Side-chain changes in an antibody Fv designed against an ArsR-type helix-turn-helix protein

The target was an HTH ArsR-type domain-containing protein from Apilactobacillus, possibly one domain of a longer chain. Its binding site was a largely polar surface of helices, strands and connecting loops. All structures and binding effects described here were computed estimates and would need to be confirmed by experiment.

Target sequence: MNTFKKGLKTLGRALNDETRINILYYLIQNGDTNVQTLVEHTQKSQTSISHHLRILTDSGLAKIQKQGRNHYYSISDKHVETILQILKDHFSE

Starting Fv: VH: EVQLQQSGAELVRPGASVKLSCTASGFTFGSLQTHWVKQRPEQGLEWIGRIDYTDGDTRYAPKFQDKATITADTSSNTAYLQLSSLTSEDTAVYYCTRPSYDFGAAFAYWGQGTTLTVSS VL: DIQMTQTTSSLSASLGDRVTISCRASQDINDFLNWYQQKPDGTVKLLIYYADNLASGVPSRFSGSGSGTDYSLTISNLEQEDIATYFCQQRDESPYTFGGGTKVEIK

Co-folded model of the target and the binder:
Amino acid sequence: MNTFKKGLKTLGRALNDETRINILYYLIQNGDTNVQTLVEHTQKSQTSISHHLRILTDSGLAKIQKQGRNHYYSISDKHVETILQILKDHFSE
Amino acid sequence: EVQLQQSGAELVRPGASVKLSCTASGFTFGSLQTHWVKQRPEQGLEWIGRIDYTDGDTRYAPKFQDKATITADTSSNTAYLQLSSLTSEDTAVYYCTRPSYDFGAAFAYWGQGTTLTVSS
Amino acid sequence: DIQMTQTTSSLSASLGDRVTISCRASQDINDFLNWYQQKPDGTVKLLIYYADNLASGVPSRFSGSGSGTDYSLTISNLEQEDIATYFCQQRDESPYTFGGGTKVEIK
Repeated sequence: MNTFKKGLKTLGRALNDETRINILYYLIQNGDTNVQTLVEHTQKSQTSISHHLRILTDSGLAKIQKQGRNHYYSISDKHVETILQILKDHFSE
Repeated sequence: EVQLQQSGAELVRPGASVKLSCTASGFTFGSLQTHWVKQRPEQGLEWIGRIDYTDGDTRYAPKFQDKATITADTSSNTAYLQLSSLTSEDTAVYYCTRPSYDFGAAFAYWGQGTTLTVSS
Repeated sequence: DIQMTQTTSSLSASLGDRVTISCRASQDINDFLNWYQQKPDGTVKLLIYYADNLASGVPSRFSGSGSGTDYSLTISNLEQEDIATYFCQQRDESPYTFGGGTKVEIK
């Protein structure tokens, strides 16, 4: 499997969950966000949010900035927003 | 359309505190943070910090950690910047700004700025 | 902290000129680079996001380019209304830092 196809599979895995999609949009819209803010926004458990964030960071779609005990998350690749925006426009017709 | 209206100019003495406000109208879905930016006359822009309206989480640039306190009243869509122990270095124009959900969290909406003058 | 450097603090150009403003980051900022215009009256507008994406309502004579640590803003055909100060900003990591600004004047 070539690098492009591996990347497509990684993106597909990251996007196949409604909570992860909601996290991605929050990060795109607001940037710099910690776990507790995402817990409050999504109304999911901290364990669930931490799990989803790990999937997003392992896939290269989100990144962490550590400041003391706090972990702040943001989008790691600008193309994620572009792809999601194209799909949003298409499916919101 | 989103508009950010800031409070009026302030003239204050050194050592005092001041609280500036920023009220948003026409708020778009998903834009949940207000950021504050400082500009001294004829100088560049400095990011002070931001508040997330979701839970009141704040983050500050290290330079402003002990100078600034950002709060919000989500029911009135208003963010506040409180500056303490004022000195002449705090004389500046202060902007509030909010990211757009469509532009990579770039600061798409800006208030008109509030001039703070610290003078003995 | 990521330092953003605009080595040119002011420039003068004629109407119709191509103007290029440079911005350098102290580390790779992964194209998380924005450009803002501040008019003489203090009004600030977003021009460019993600290094090369034109914000809504911004004239096509504005363009952004660059990657890694080196970025630029180009005005292809300078107009009177483009008299302003232009700031780059990185949004890759907090604290989000701005360049020192480049003032564009008509000579």

Residues were numbered sequentially along each chain, without an antibody numbering scheme. Each round modified the best design so far, the incumbent, which stayed in place unless a variant outranked it.

In round 1, the heavy-chain R50Y/D57Q variant was predicted to bind the target far worse. In CDR-H2, R50 had formed a salt bridge with target D32 and a hydrogen bond to its backbone, while D57 had hydrogen-bonded to target N34. The variant could not be placed reliably on the target. Losing the positive charge beside D32 was a plausible cause, although this round could not separate the two changes.

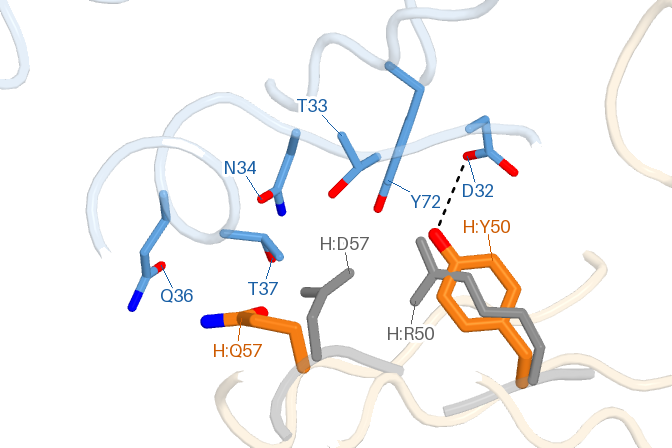
Heavy-chain R50Y/D57Q near target D32, N34 and Y72, with old side chains in gray, new ones in orange and target residues in blue. The close-ups each come from a single predicted structure, whose polar contacts are dashed; the text follows the consensus of the predictions, so the two can differ.

In round 2, the heavy-chain R59I/A105M change seemed to hurt predicted binding severely. R59, in CDR-H2, had lain against target D32 and Y72, forming a salt bridge with D32 and hydrogen bonds to Q65 and Q67. A105, in CDR-H3, had made a backbone-to-backbone hydrogen bond with target I28, where methionine might have been too bulky. No dependable complex emerged to show which change was responsible.

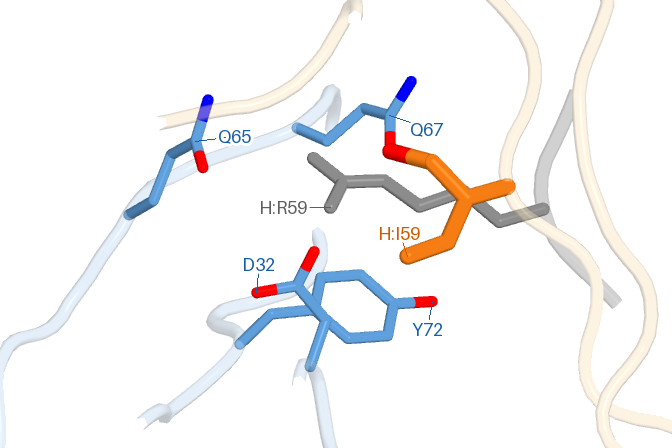
Heavy-chain R59I near target D32, Q65, Q67 and Y72.

In round 3, with heavy-chain R50Y alone, the binder was expected to hold the target far less firmly. Its binding orientation was again uncertain. This change was therefore enough to reproduce the loss in round 1, probably because a neutral, rigid ring could not replace arginine's interactions with the side chain and backbone of target D32.

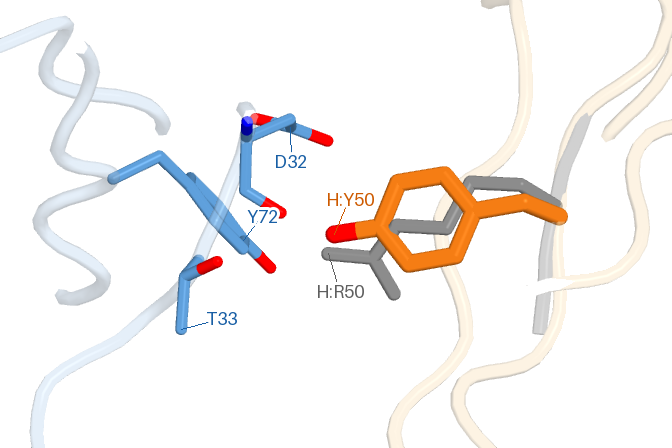
Heavy-chain R50Y, laid onto the earlier design's pose, near target D32, T33 and Y72.

In round 4, the heavy-chain R59L variant was predicted to bind better, and it became the incumbent. Leucine gave up arginine's polar bonds and rested against target Q67 and Y72. Heavy-chain R50 also lost its salt bridge to target D32, but heavy-chain D57 gained a hydrogen bond to Y72, and light-chain S94 gained bonds to Q65 and Q67. Leucine may have suited the aromatic surface while leaving its neighbors room to satisfy the polar groups.

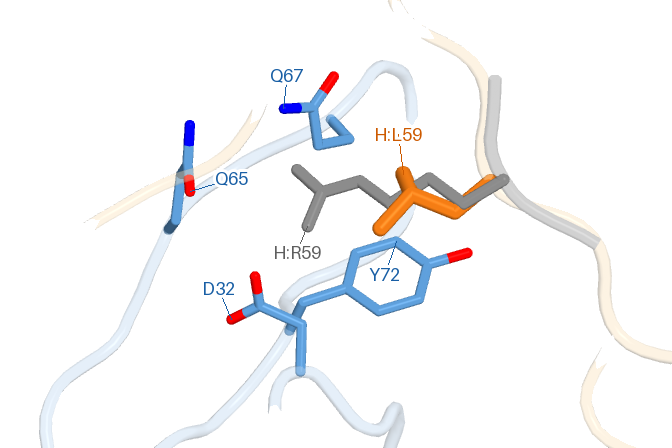
Heavy-chain R59L near target D32, Q65, Q67 and Y72.

In round 5, combining heavy-chain L59V with light-chain Y50A appeared to hurt computed binding greatly. Light-chain Y50, in CDR-L2, had both packed against and hydrogen-bonded to target K78 and E81. Alanine removed its ring and hydroxyl, while valine shortened the side chain facing target Q67 and Y72. Either loss of surface could have mattered, and the resulting model was too uncertain to interpret.

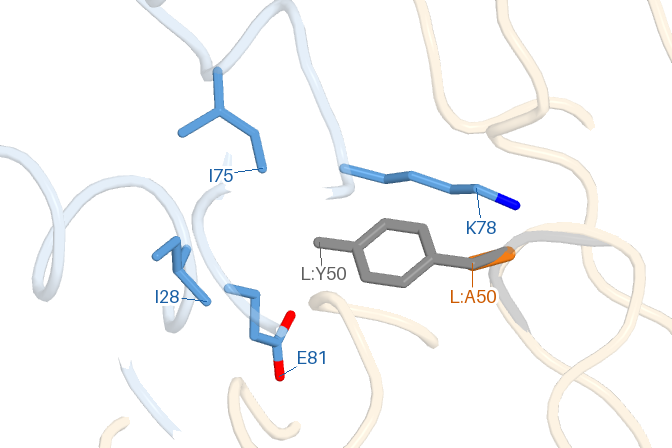
Light-chain Y50A, laid onto the earlier design's pose, near target I28, I75, K78 and E81.

In round 6, with heavy-chain T54S and light-chain Y50T, the modelled binder held the target less firmly. Serine, in CDR-H2, kept the hydrogen bond to target Y26 and the contact with E40, but lost threonine's packing on T37 and H41. Light-chain T50 still touched target K78 and bonded to E81, but no longer packed on E81 or made the backbone bond to K78. Heavy-chain L32 shifted from target Y26 to Q29, and heavy-chain G104 lost its bond to E81. Retaining the hydroxyls apparently did not compensate for reduced packing.

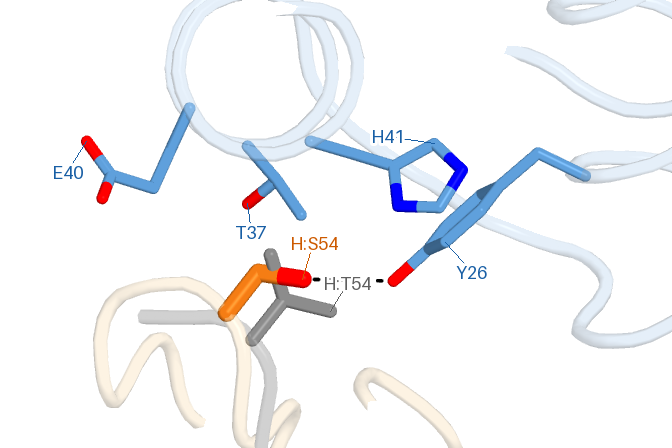
Heavy-chain T54S near target Y26, T37, E40 and H41.

In round 7, the light-chain R91S/Y96K variant was predicted to bind far worse. In CDR-L3, R91 had only grazed target N30 and G31, and serine made no consistent contact. Lysine turned the hydrogen bond between Y96 and target D32 into a salt bridge. Light-chain S94 traded its side-chain bonds to target Q65 and Q67 for one to D32 and a backbone bond to Q67. The new charge pair did not rescue the design, perhaps because the replaced side chains had supported the loop's shape.

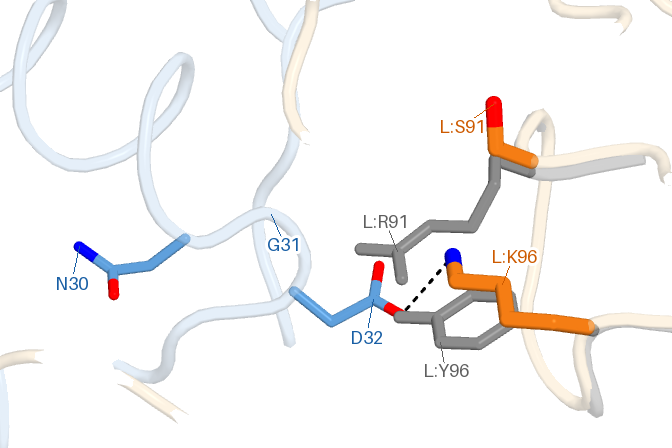
Light-chain R91S/Y96K near target N30, G31 and D32.

In round 8, the heavy-chain T54N/light-chain S94Y change seemed to weaken predicted binding sharply. T54 had fitted among target Y26, T37, E40 and H41, and S94, in CDR-L3, had hydrogen-bonded to target Q65 and Q67. No credible bound arrangement was obtained. Asparagine might have packed poorly, or tyrosine might have crowded the glutamines.

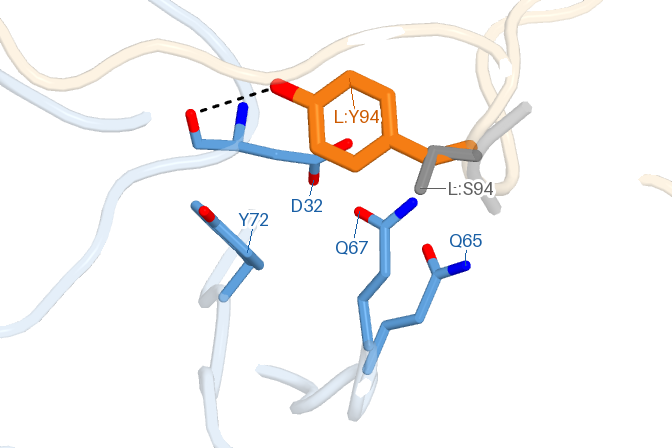
Light-chain S94Y near target D32, Q65, Q67 and Y72.

In round 9, with heavy-chain Y101S/D102K, the binder was expected to hold the target about as firmly, and the incumbent was retained. Serine touched target Q29 as tyrosine had, and lysine, like aspartate, only brushed target E81. Neither the ring nor the charge at these CDR-H3 positions appeared essential, although opposing effects could have cancelled.

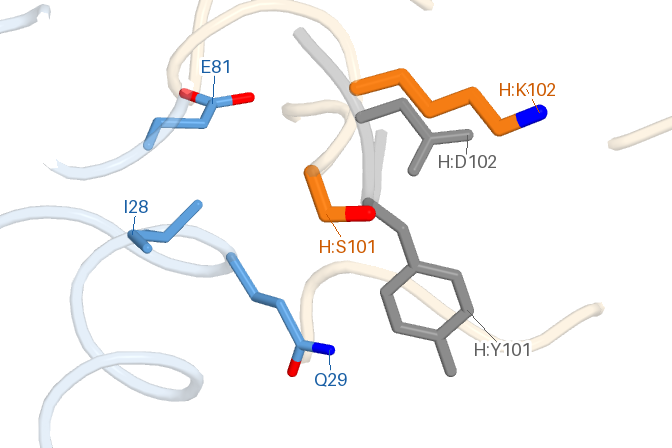
Heavy-chain Y101S/D102K near target I28, Q29 and E81.

In round 10, the heavy-chain R50K variant was predicted to bind worse. Lysine preserved the hydrogen bond to the backbone of target D32, and heavy-chain D52 and D57 gained packing on target T37 and Y72, respectively. The contacts thus did not explain the decline. Together with R50Y, it suggested that arginine's broad, flat guanidinium group mattered beyond its charge.

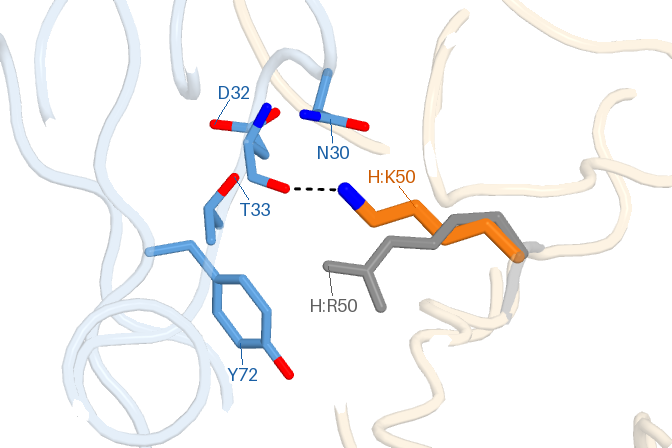
Heavy-chain R50K near target N30, D32, T33 and Y72.

In round 11, the heavy-chain L59I/G104N change appeared to hurt modelled binding. Isoleucine kept the contact with target Y72 but lost Q67, and heavy-chain D55 no longer packed on target E40. In CDR-H3, asparagine retained glycine's backbone bond to target E81. Branching nearer the backbone may have fitted position 59 less well, or position 104 may have needed glycine's flexibility.

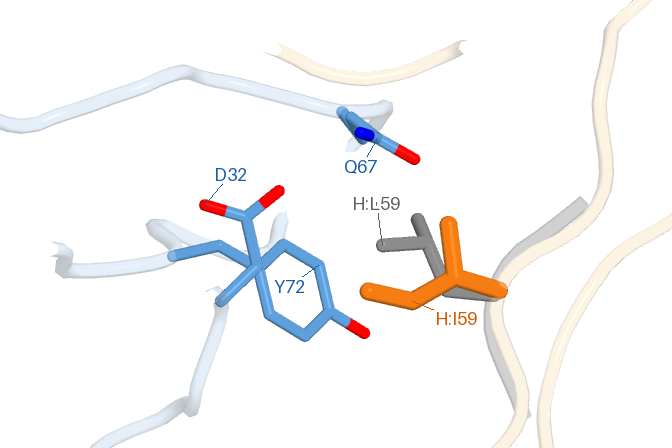
Heavy-chain L59I near target D32, Q67 and Y72.

In round 12, with heavy-chain L32R and light-chain S94P, the binder was predicted to hold the target more firmly, and both changes were carried forward. Arginine, in CDR-H1, kept leucine's packing on target Y26 and backbone bond to N30. Proline replaced serine's hydrogen bonds with packing on target D32 and Q67 and a backbone bond to Q67, while light-chain E93 came to rest on Q65. A compact ring that stiffened CDR-L3 could have helped, but neither change was tested alone.

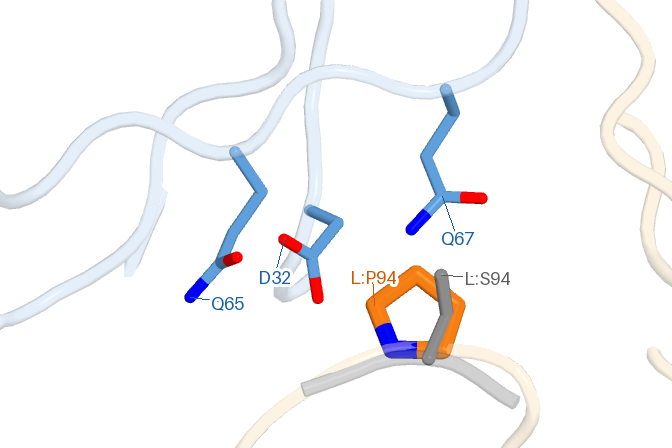
Light-chain S94P near target D32, Q65 and Q67.

In round 13, the heavy-chain Y101P/light-chain D92N variant was computed to bind better, and it became the incumbent. Proline stayed against target Q29 but lost a hydrogen bond that tyrosine had made to K88 in the preceding design. Asparagine, in CDR-L3, kept the backbone bond to target K63 without the salt bridge. Heavy-chain G30 gained a backbone bond to target N30. Since polar contacts were lost at both changed positions, a better-organized loop was one possible explanation.

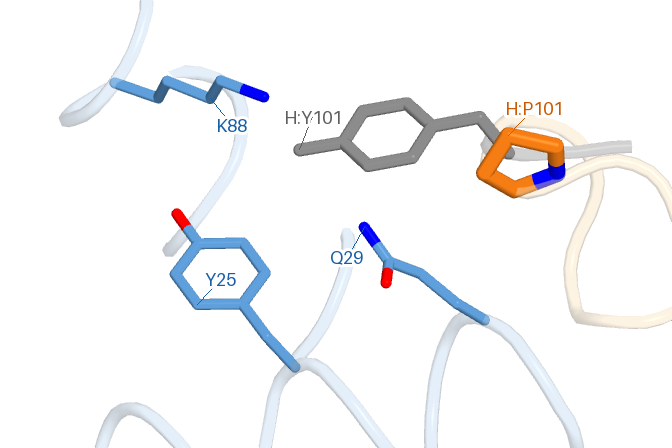
Heavy-chain Y101P near target Y25, Q29 and K88.

In round 14, the heavy-chain P101Y/light-chain E93Y change seemed to hurt predicted binding. The tyrosines contacted target Q29 and Q65, respectively, as their predecessors had. Light-chain N30 and N92 gained hydrogen bonds to target S76 and K63, but heavy-chain G30 lost its bond to target N30 and heavy-chain D52 its packing on T37. The G30 bond had now come and gone with P101, hinting at a structural role for the proline, though E93Y could also have contributed.

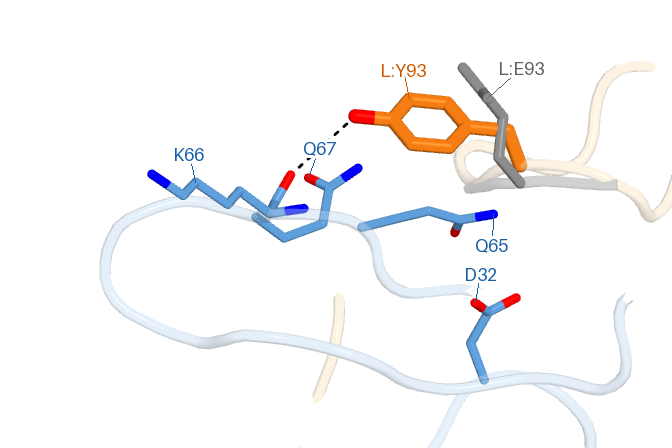
Light-chain E93Y near target D32, Q65, K66 and Q67.

In round 15, with heavy-chain G104E and light-chain E93R, the modelled binder held the target far less firmly. Glutamate lost glycine's backbone bond to target E81 and made only glancing contact with I28 and E81. Arginine kept the packing on target Q65 and added a hydrogen bond to it. An acidic side chain beside E81 was the likelier liability, although its effect was not isolated.

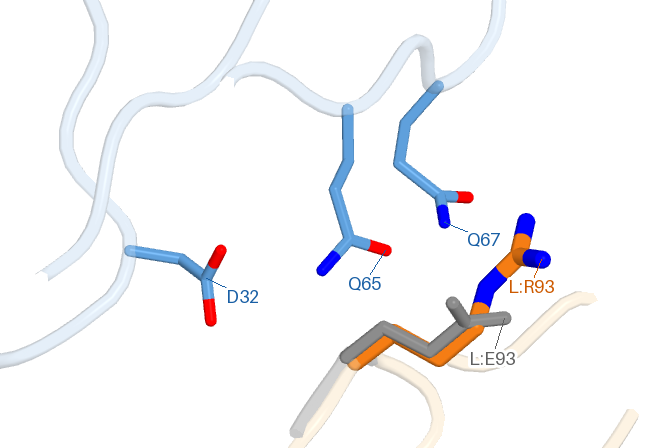
Light-chain E93R near target D32, Q65 and Q67.

In round 16, the heavy-chain L59R variant was predicted to bind about the same, so leucine was kept. Arginine packed on target D32 and Y72 and bonded to D32 and Q65, and heavy-chain R50 recovered its salt bridge to D32. In exchange, heavy-chain D57 lost its bond to target Y72, light-chain Y96 its bond to D32, and light-chain E93 its packing on Q65. Leucine's earlier advantage thus appeared to depend on its surroundings, perhaps because light-chain S94 was no longer there to bond to the glutamines.

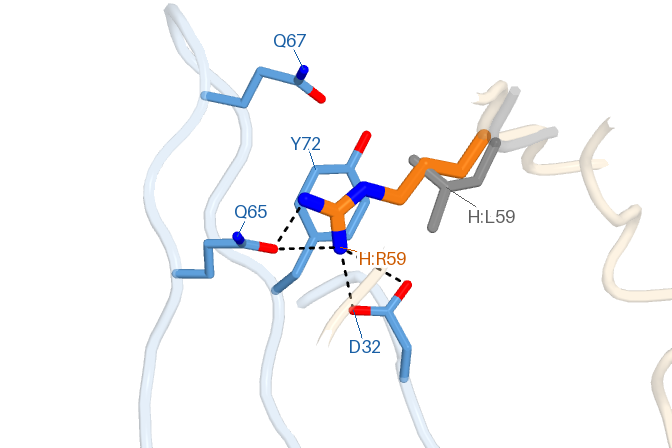
Heavy-chain L59R near target D32, Q65, Q67 and Y72.

In round 17, the heavy-chain A105Y change appeared to hurt computed binding. Tyrosine reached target G31 and I75 but lost alanine's backbone bond to I28 and packing on N30. Heavy-chain G30 and D52 also lost their contacts with target N30 and T37, respectively. The ring probably pushed the backbones apart, consistent with the earlier variant containing A105M.

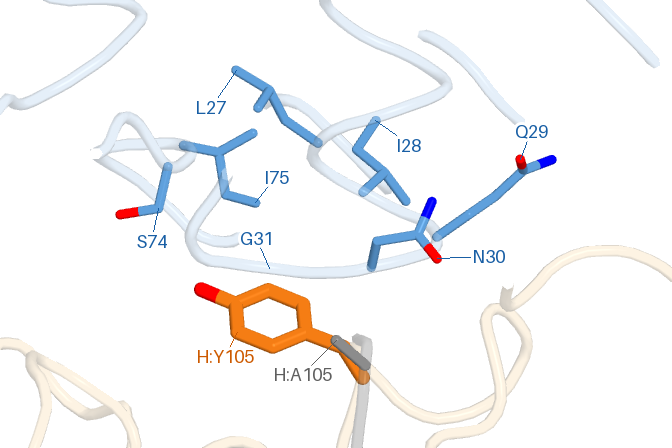
Heavy-chain A105Y near target I28, N30, G31 and I75.

The best design overall was that of round 13, carrying heavy-chain L32R/R59L/Y101P and light-chain D92N/S94P. It was predicted to bind far better than the starting Fv, with a confidently modelled interface.

Final Fv: VH: EVQLQQSGAELVRPGASVKLSCTASGFTFGSRQTHWVKQRPEQGLEWIGRIDYTDGDTLYAPKFQDKATITADTSSNTAYLQLSSLTSEDTAVYYCTRPSPDFGAAFAYWGQGTTLTVSS VL: DIQMTQTTSSLSASLGDRVTISCRASQDINDFLNWYQQKPDGTVKLLIYYADNLASGVPSRFSGSGSGTDYSLTISNLEQEDIATYFCQQRNEPPYTFGGGTKVEIK

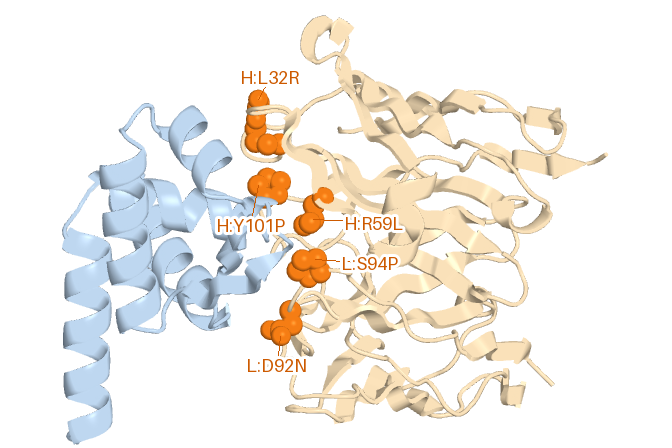
The final complex, with the target in pale blue, the binder in pale orange and side chains that differ from the start as orange spheres.

Overall, the predictions favored a binder that held the target's N30–D32 segment with heavy-chain R50, light-chain Y96 and backbone bonds from CDR-H1. Arginine at heavy-chain 50 and a small residue at heavy-chain 105, beside target I28, were supported by single changes. Heavy-chain 59 favored a side chain long enough to cover target Y72, with leucine and arginine comparable in the final background. Evidence from paired changes favored threonine at heavy-chain 54 against the target's T37–H41 helix, glycine at heavy-chain 104 beside target E81, and tyrosine at light-chain 50 across target K78 and E81. Prolines at heavy-chain 101 and light-chain 94 each belonged to an improved pair. Light-chain D31 and D52 paired with target K78 but were never varied.

The predictions argued against bulk where the backbones met, an acid next to target E81, and trimming the side chains that packed on the target. Extra salt bridges did not reliably improve predicted binding, and this polar surface seemed to reward close fit more than added charge.